The target is the DNA ligase D 3'-phosphoesterase domain-containing protein from the Terrabacteria group.

Target sequence: MAQRFVVQVHDATRLHFDVRIESGGVLRSWAVPKGPSMDPGVRRLAVQVDDHDLAAGEFEGVHQGRRRGTGAVIIWDEGTADVVRDEPDRLSIVLDGHKLAGRFELVRTGGTQWILVKGADDHARRGSDVAHDQPASVRSGRTWQEVAALEQPTR

Starting minibinder sequence: EEKITKEDFEKALEKVKKVSESEEARKKALKRFEIFSKISISFLNEKLGMTKKDFFDIVDDMIEMA

This is the structural model for those sequences.
């Protein structure tokens, strides 16, 4: 099934990537502190969080809220996800985005804790660090720092 | 090629126990590590192909997310 995916970078209390896969009218979501990698030798912690409304995946800007942890959000990557395996402890997807491409595996290690792994296919980039090296939004071309600076009150 | 060992789990546990930001943060980090530690060493090494570097990076992330 081909569905939408989006990866947002969120400068909250701590910086993280939110990997979201559309399924059944919601966004299944994982917080990935170091972000996804195109290097199949890399293992990333991915903590599953509550499903989000589809509209949440369209947001780029600064959340203004009462609670600590609202901050800059950018759409770091987006495209389609083809879910090829969906089991309680294993999600296998094929992504077609601007930065992420090819097979990815999410393997549950217990509770809400998963490990995100890039599959060893023709899209793999060994030794790469796309989360660090390509930091800008695919929509605006801005980094999260730039978005945060644009939304700061005038002094 | 460095495989994850029981000593690495012991080192990771000591690191998690030393979380001092708050008792709540330490308890959350310990709970995350406890769940993670139930995964067999063989599974991490053989099925996931996890390096020691990734293992400790993941432990650090568990601490920071708490």
């Amino acid at each position: 099934m081909a569905q939408r995916f989006v990866v947002q970078v969120h400068d909250a209390t701590r910086l993280h990537f939110d990997v979201r896969i559309e399924s059944g009218g919601v966004l299944r979501s994982w917080a990935v502190p170091k972000g996804p990698s195109m290097d199949p030798g890399v293992r990333r912690l991915a903590v599953q969080v509550d499903d989000h409304d589809l509209a949440a995946g369209e947001f780029e800007g600064v959340h203004q809220g009462r609670r600590r942890g609202t901050g800059a959000v950018i759409i770091w990557d987006e495209g389609t996800a083809d879910v090829v395996r969906d089991e309680p402890d294993r999600l296998s997807i094929v992504l077609d985005g601007h930065k992420l491409a090819g097979r990815f595996e999410l393997v549950r290690t217990g509770g809400t804790q998963w490990i995100l792994v890039k599959g060893a296919d023709d899209h793999a980039r060994r030794g790469s660090d796309v989360a660090h090296d390509q930091p800008a939004s695919v929509r605006s071309g801005r980094t999260w720092q730039e978005v945060a600076a644009l939304e700061q009150p005038t002094r | 090629e460095e495989k994850i060992t029981k000593e690495d789990f012991e080192k990771a546990l000591e690191k998690v126990k030393k979380v001092s930001e708050s008792e709540e943060a330490r308890k959350k980090a310990l709970k995350r590590f406890e769940i993670f530690s139930k995964i067999s060493i063989s599974f991490l090494n053989e099925k996931l192909g996890m390096t020691k570097k990734d293992f400790f990076d993941i432990v650090d992330d568990m601490i920071e997310m708490a």

Every structure and outcome here reflects how a computer model sees the interface, and none comes from an experiment.

What happens with F to T at position 36, in the binder's second helix, and F to H at position 43, in its third?

Result: The pair is predicted to destabilize the complex. Binder F43 rests against the target's V107, whereas the more polar histidine finds no lasting partner. Position 36 only grazes the target before and after, so the lost hydrophobic contact at 43 is the likelier cause.

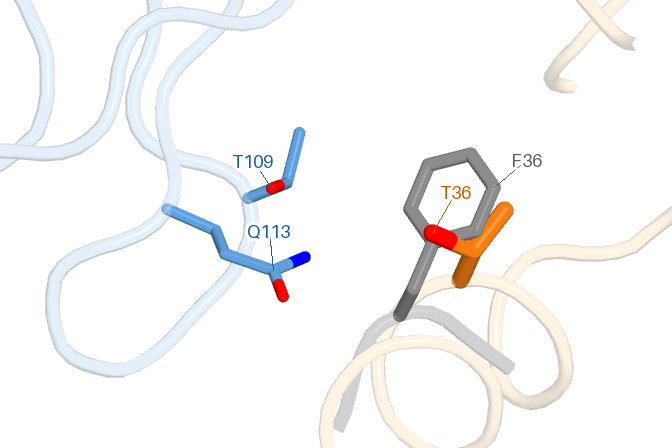
F to T at position 36 near target T109 and Q113, with the old side chain in gray, the new one in orange and target residues in blue. Throughout, dashed lines are the polar contacts of just the one model drawn; the description keeps to bonds found in a majority of the models.

How about I to V at position 35, in the second helix, and E to D at position 64, in the fourth?

Result: Predicted stability is essentially unchanged, and the parent sequence stays. Valine still lies against target G110. Position 64 hydrogen-bonds to target R14 through its backbone, which a shorter side chain leaves intact.

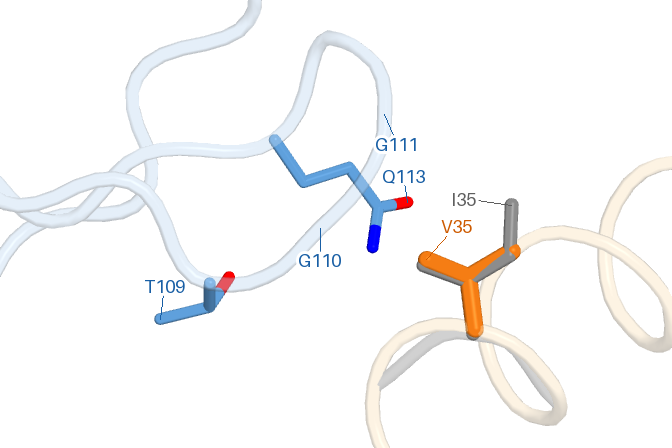
I to V at position 35, beside target T109, G110, G111 and Q113.

What comes of D to E at position 57 and D to W at position 61, both in the fourth helix?

Result: These edits are predicted to destabilize the complex severely, and the model cannot place the binder reliably. In the parent sequence, D57 touches target K34, while D61 forms a salt bridge with that lysine and nestles against target P33 and L45. Glutamate keeps its charge, so the bulky, neutral tryptophan is the main suspect.

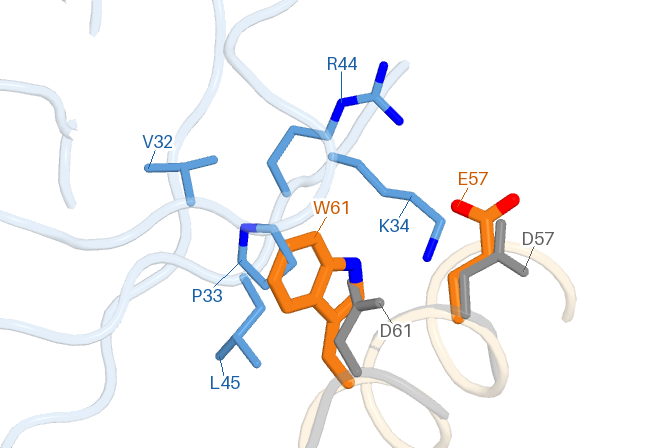
D to W at position 61 and D to E at position 57, laid onto the parent sequence's pose near target P33, K34, R44 and L45.

What if L to R at position 48, in the third helix, accompanies E to D at position 64?

Result: The design is predicted to destabilize the complex greatly, with no dependable binding arrangement. The parent's L48 leans on target V107 and hydrogen-bonds through its backbone to target R43. Arginine would bring positive charge to a greasy spot beside another arginine. Since D64 was tolerated earlier, position 48 probably explains the loss.

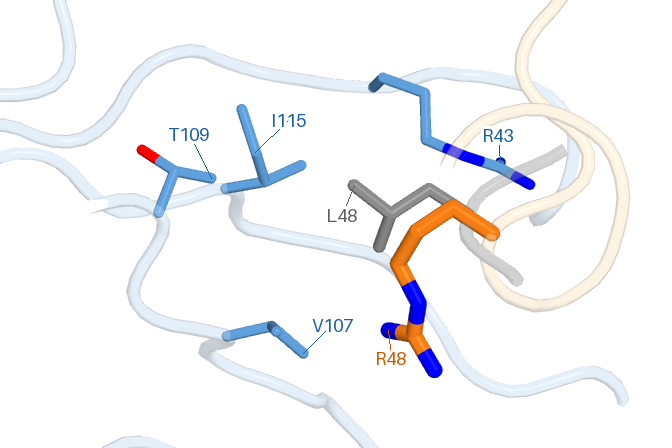
L to R at position 48, with target R43, V107, T109 and I115.

What about K to E at position 31, in the second helix, and D to N at position 54, in the fourth?

Result: Together they are predicted to stabilize the complex, and this design becomes the parent sequence. Position 54 stays against target R43, but its hydrogen bond moves from that residue's backbone to the backbone of target G41. Binder I58 also gains contact with target R44 and I115, although binder D57 and M62 loosen their hold. Position 31 has no persistent contact, yet its charge reversal might suit this arginine-rich target, so either edit could contribute.

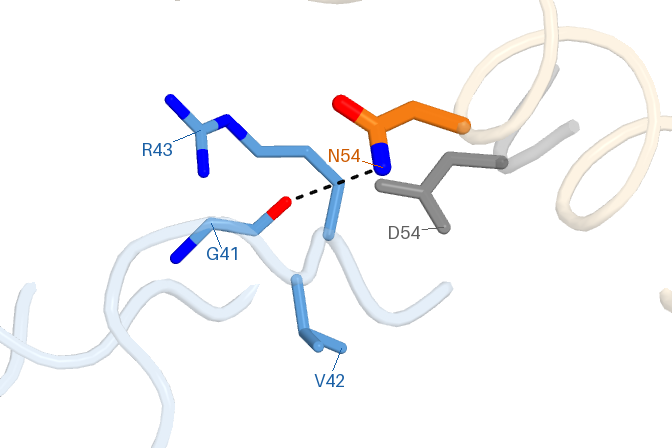
D to N at position 54, next to target G41, V42 and R43.

How does the binder fare with F to S at position 36 and F to Q at position 43?

Result: The pair is predicted to destabilize the complex sharply. Glutamine, like histidine before it, gives up the contact with target V107, and serine only brushes target T109 and Q113. Replacing these large hydrophobic rings may also weaken the binder's own core.

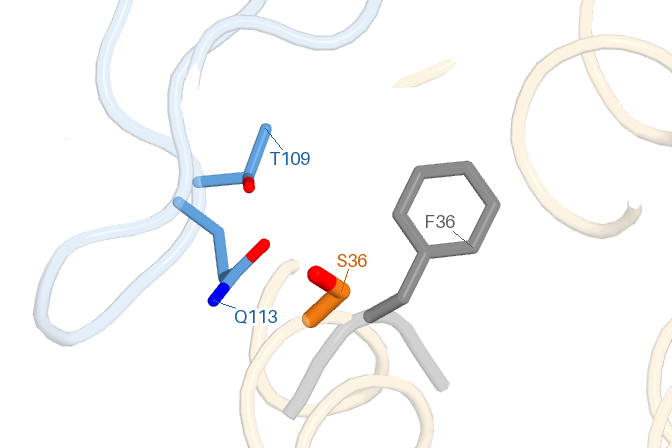
F to S at position 36, near target T109 and Q113.

What follows from L to Y at position 48 and M to I at position 62, the latter in the fourth helix?

Result: This design is predicted to destabilize the complex. Tyrosine keeps leucine's contacts and also reaches target T109 and I115, while position 62 remains peripheral. However, binder R32 no longer rests on target Q113, and binder I58 leaves target R44 and I115. The larger ring may gain its contacts at the expense of the overall fit.

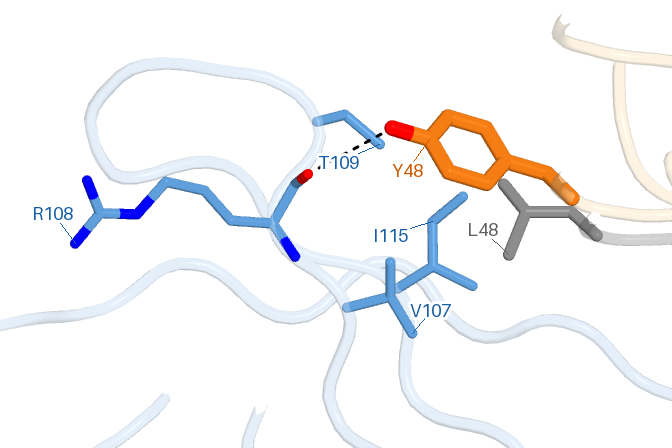
L to Y at position 48, among target V107, R108, T109 and I115.

What do M to L at loop position 50 and D to M at position 61 do?

Result: They are predicted to destabilize the complex substantially. Leucine preserves the contact with target R43. M61 still touches target K34 and L45 and adds R44, but it leaves P33 and cannot form the salt bridge. Binder I58 also slips off target R43 and R44. The missing negative charge is a plausible cause.

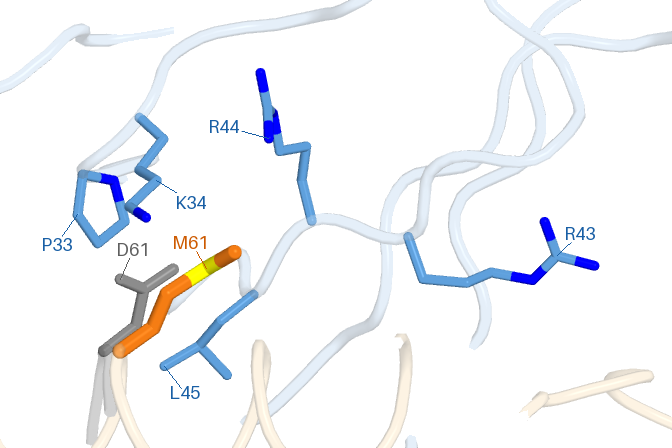
D to M at position 61, with target P33, K34, R43, R44 and L45.

What is the effect of I to Q at position 39 and M to Y at position 50, both in loops?

Result: The combination is predicted to destabilize the complex by a wide margin. Isoleucine sits snugly on target T109, which glutamine hardly reaches. Tyrosine holds target R43 and adds I115, but binder I58 loses I115 and binder D61 loses target P33. Weaker packing at 39 and crowding at 50 could both matter.

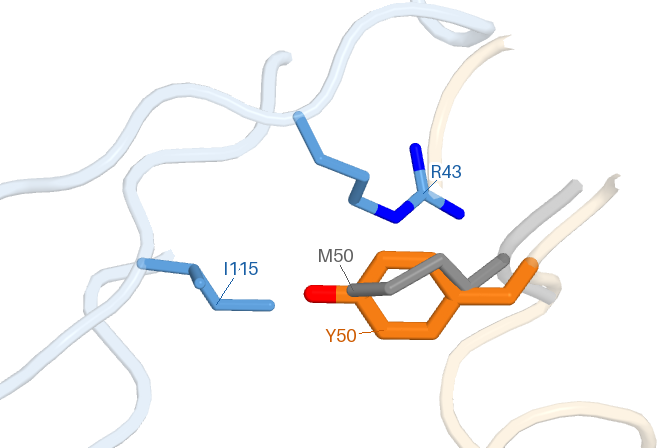
M to Y at position 50, beside target R43 and I115.

How do I to T at position 35 and N to L at position 54 play out?

Result: These edits are predicted to destabilize the complex. Threonine stays on target G110 but drops isoleucine's contact with Q113. Leucine lies against target V42 and R43, but its side chain cannot make asparagine's hydrogen bond to target G41. Either loss might account for the outcome.

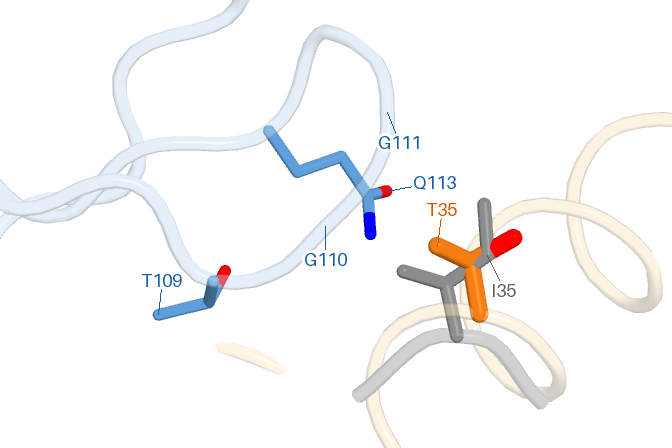
I to T at position 35, near target T109, G110, G111 and Q113.

What happens with L to E at position 48 and M to L at position 65, in the binder's tail?

Result: The design is predicted to destabilize the complex heavily. L65 covers target P33 and V47 just as methionine does. E48 retains the backbone hydrogen bond to target R43 but abandons V107. With both charges faring poorly at 48, hydrophobic packing seems to be what this position needs.

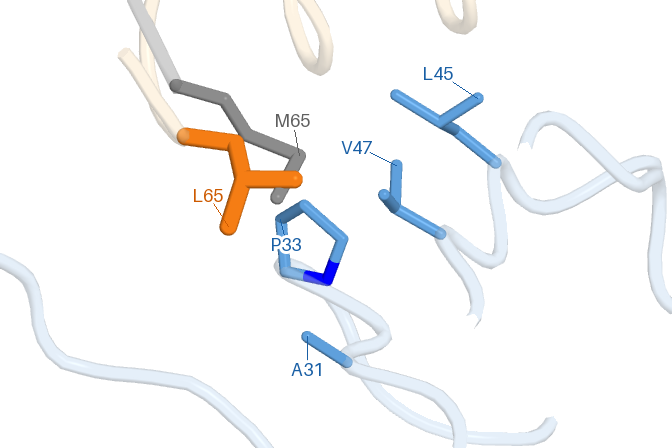
M to L at position 65, with target A31, P33, L45 and V47.

What about R to Y at position 32, in the second helix, and I to R at position 39?

Result: The complex is predicted to be about as stable as before, so neither edit is kept. Tyrosine preserves the backbone hydrogen bond to target Q113 while shifting its packing from Q113 to V47. Arginine still lies on target T109, perhaps using the nonpolar stretch of its side chain. Binder D61 gains a hydrogen bond to the backbone of target L45, without an evident net benefit.

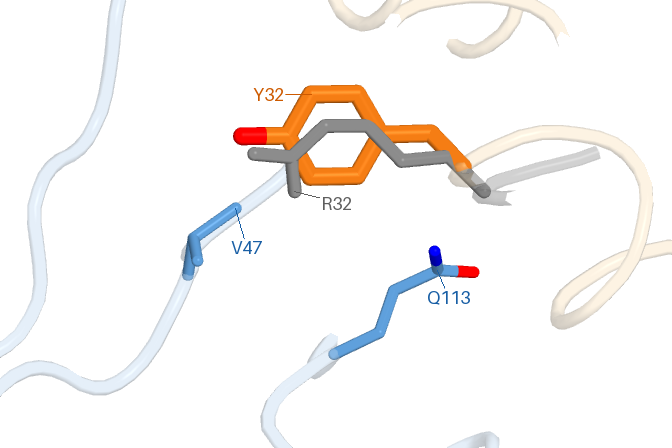
R to Y at position 32, near target V47 and Q113.

What if F to S at position 36 is paired with D to N at position 61?

Result: The pair is predicted to destabilize the complex markedly. Serine gains a hydrogen bond to target Q113. Asparagine stays against target K34 and L45 but loses P33 and the salt bridge. Its close resemblance to aspartate suggests that charge matters here, although S36 has appeared in another poor design and may share the blame.

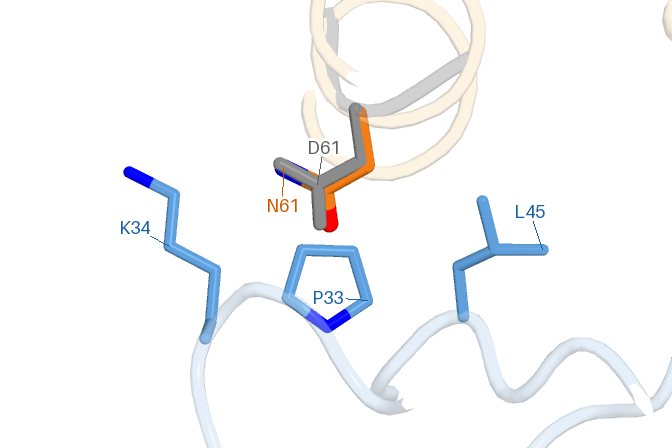
D to N at position 61, beside target P33, K34 and L45.

What comes of I to G at position 35 with N to D at position 54?

Result: This combination is predicted to destabilize the complex strongly. Glycine only skims target T109 and G110, where isoleucine rested on G110 and Q113. Aspartate stays on target R43 but lacks the hydrogen bond to G41. The losses spread: binder M50 and I58 both leave target R43, and binder R32 loses its backbone hydrogen bond to target Q113.

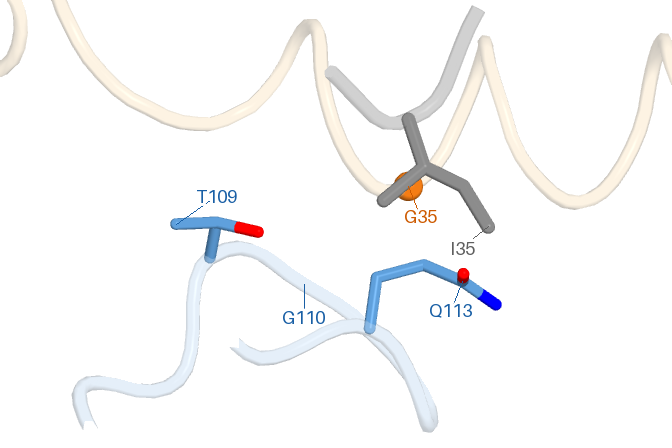
I to G at position 35, with target T109, G110 and Q113.

How about F to M at position 36 and L to P at position 48?

Result: These edits are predicted to destabilize the complex considerably. Methionine, like phenylalanine, merely grazes target Q113. Proline keeps the backbone hydrogen bond to target R43 but loses V107, and its rigid ring may also strain the third helix.

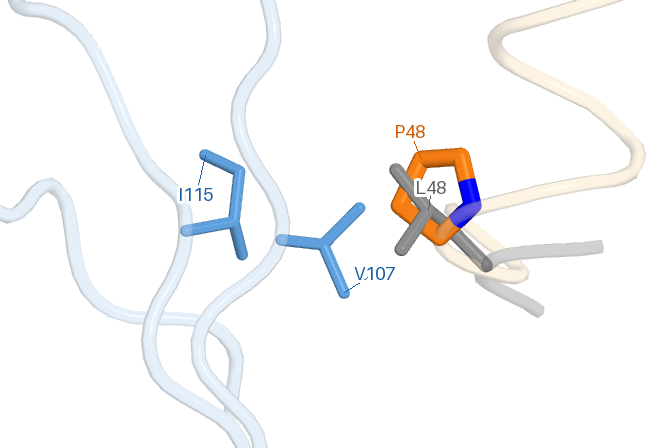
L to P at position 48, near target V107 and I115.

What do F to L at position 36 and I to V at position 39 do together?

Result: They are predicted to stabilize the complex, and both enter the parent sequence. Leucine remains at the edge of target Q113, valine still rests on target T109, and binder M62 regains target L45. Slightly smaller hydrophobic side chains may let the binder settle better, but the contacts alone do not explain the gain.

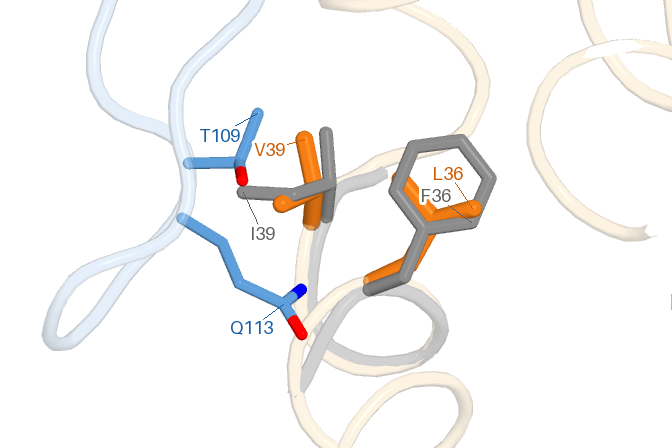
I to V at position 39 and F to L at position 36, beside target T109 and Q113.

What is the effect of I to G at position 35 combined with T to N at loop position 51?

Result: The design is predicted to stabilize the complex and becomes the parent sequence. Isoleucine's packing gives way to hydrogen bonds from glycine's backbone to target T109 and to the backbone of G110. Lacking a side chain probably lets the helix approach more closely. Binder K38 now meets target G110 and binder L48 reaches target I115, although the hydrogen bonds from binder R32 and N54 disappear.

Position 51 stays clear of the target with either residue. G35 made no such hydrogen bonds when paired with D54 in an earlier parent sequence, so its value appears to depend on the surrounding residues.

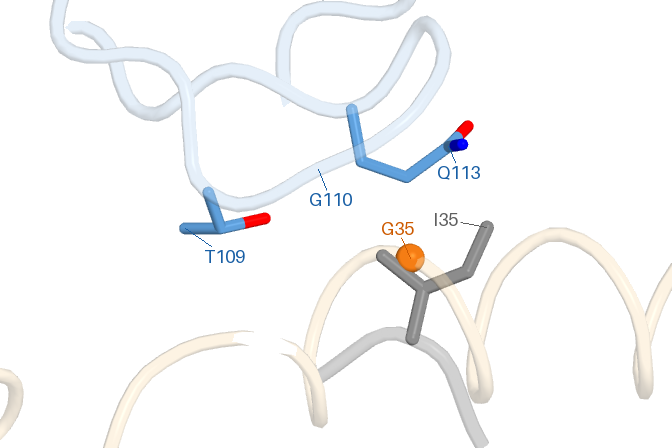
I to G at position 35, alongside target T109, G110 and Q113.

How does the binder fare with L to F at position 44, in the third helix, and D to Y at position 61?

Result: The pair is predicted to destabilize the complex drastically, leaving the binder's placement uncertain. The parent's L44 has only a glancing contact with target T109, whereas D61 supplies the salt bridge to target K34. Tyrosine removes that charge and adds bulk, much as tryptophan did, though F44 could contribute too.

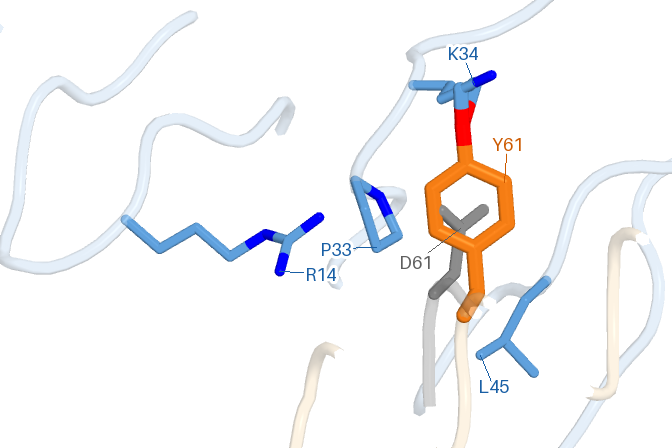
D to Y at position 61, with target R14, P33, K34 and L45.

What follows from G to I at position 35 and E to L at position 64?

Result: These edits are predicted to destabilize the complex. Isoleucine again rests on target G110 and Q113, but glycine's backbone hydrogen bonds vanish, as do the contacts of binder K38 with target G110 and binder L48 with target I115. L64 keeps its backbone hydrogen bond to target R14 and adds packing there. The reversal supports a role for glycine, although losing negative charge near R14 may also count.

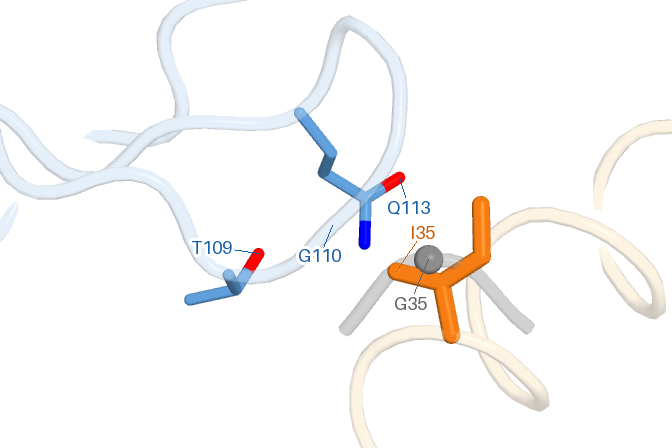
G to I at position 35, near target T109, G110 and Q113.

The best design overall carries six edits: K to E at position 31, I to G at 35, F to L at 36, I to V at 39, T to N at 51 and D to N at 54. It is predicted to form a far more stable complex than the starting design, and the model is confident about its interface.

Final sequence: EEKITKEDFEKALEKVKKVSESEEARKKALERFEGLSKVSISFLNEKLGMNKKNFFDIVDDMIEMA

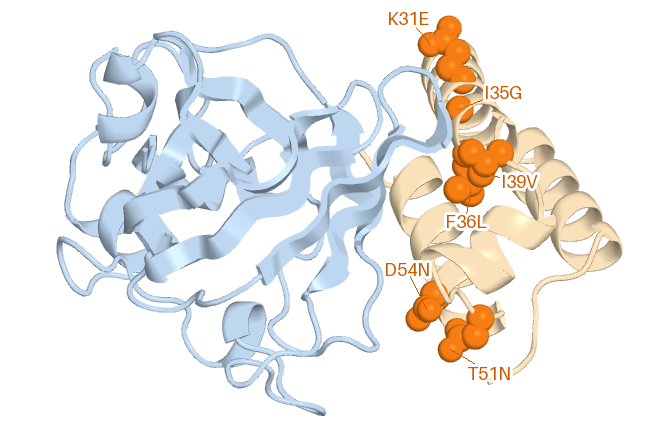
The whole final complex, with the target in pale blue, the binder in pale orange and side chains that differ from the start as orange spheres.

For this target, the predictions favor a hydrophobic face along its strands, supported by well-placed polar contacts. Binder F43 and L48 cover target V107, with L48 also reaching I115. Binder M50, N54 and I58 gather around target R43, binder I58 and M62 meet target L45, and binder M65 lies over target P33 and V47. Aspartate is favored at 61, where it pairs with target K34, while binder E21 and the backbone of E64 engage target R14.

Near target T109 and G110, the predictions favor modest hydrophobic residues at binder positions 36 and 39 and, in that setting, glycine at 35. They disfavor polar replacements at 43, charge, proline or tyrosine at 48, and neutral or bulky residues at 61. Because the edits came in pairs, these preferences are inferences, best supported at 48 and 61, where every design with a replacement is predicted to destabilize the complex.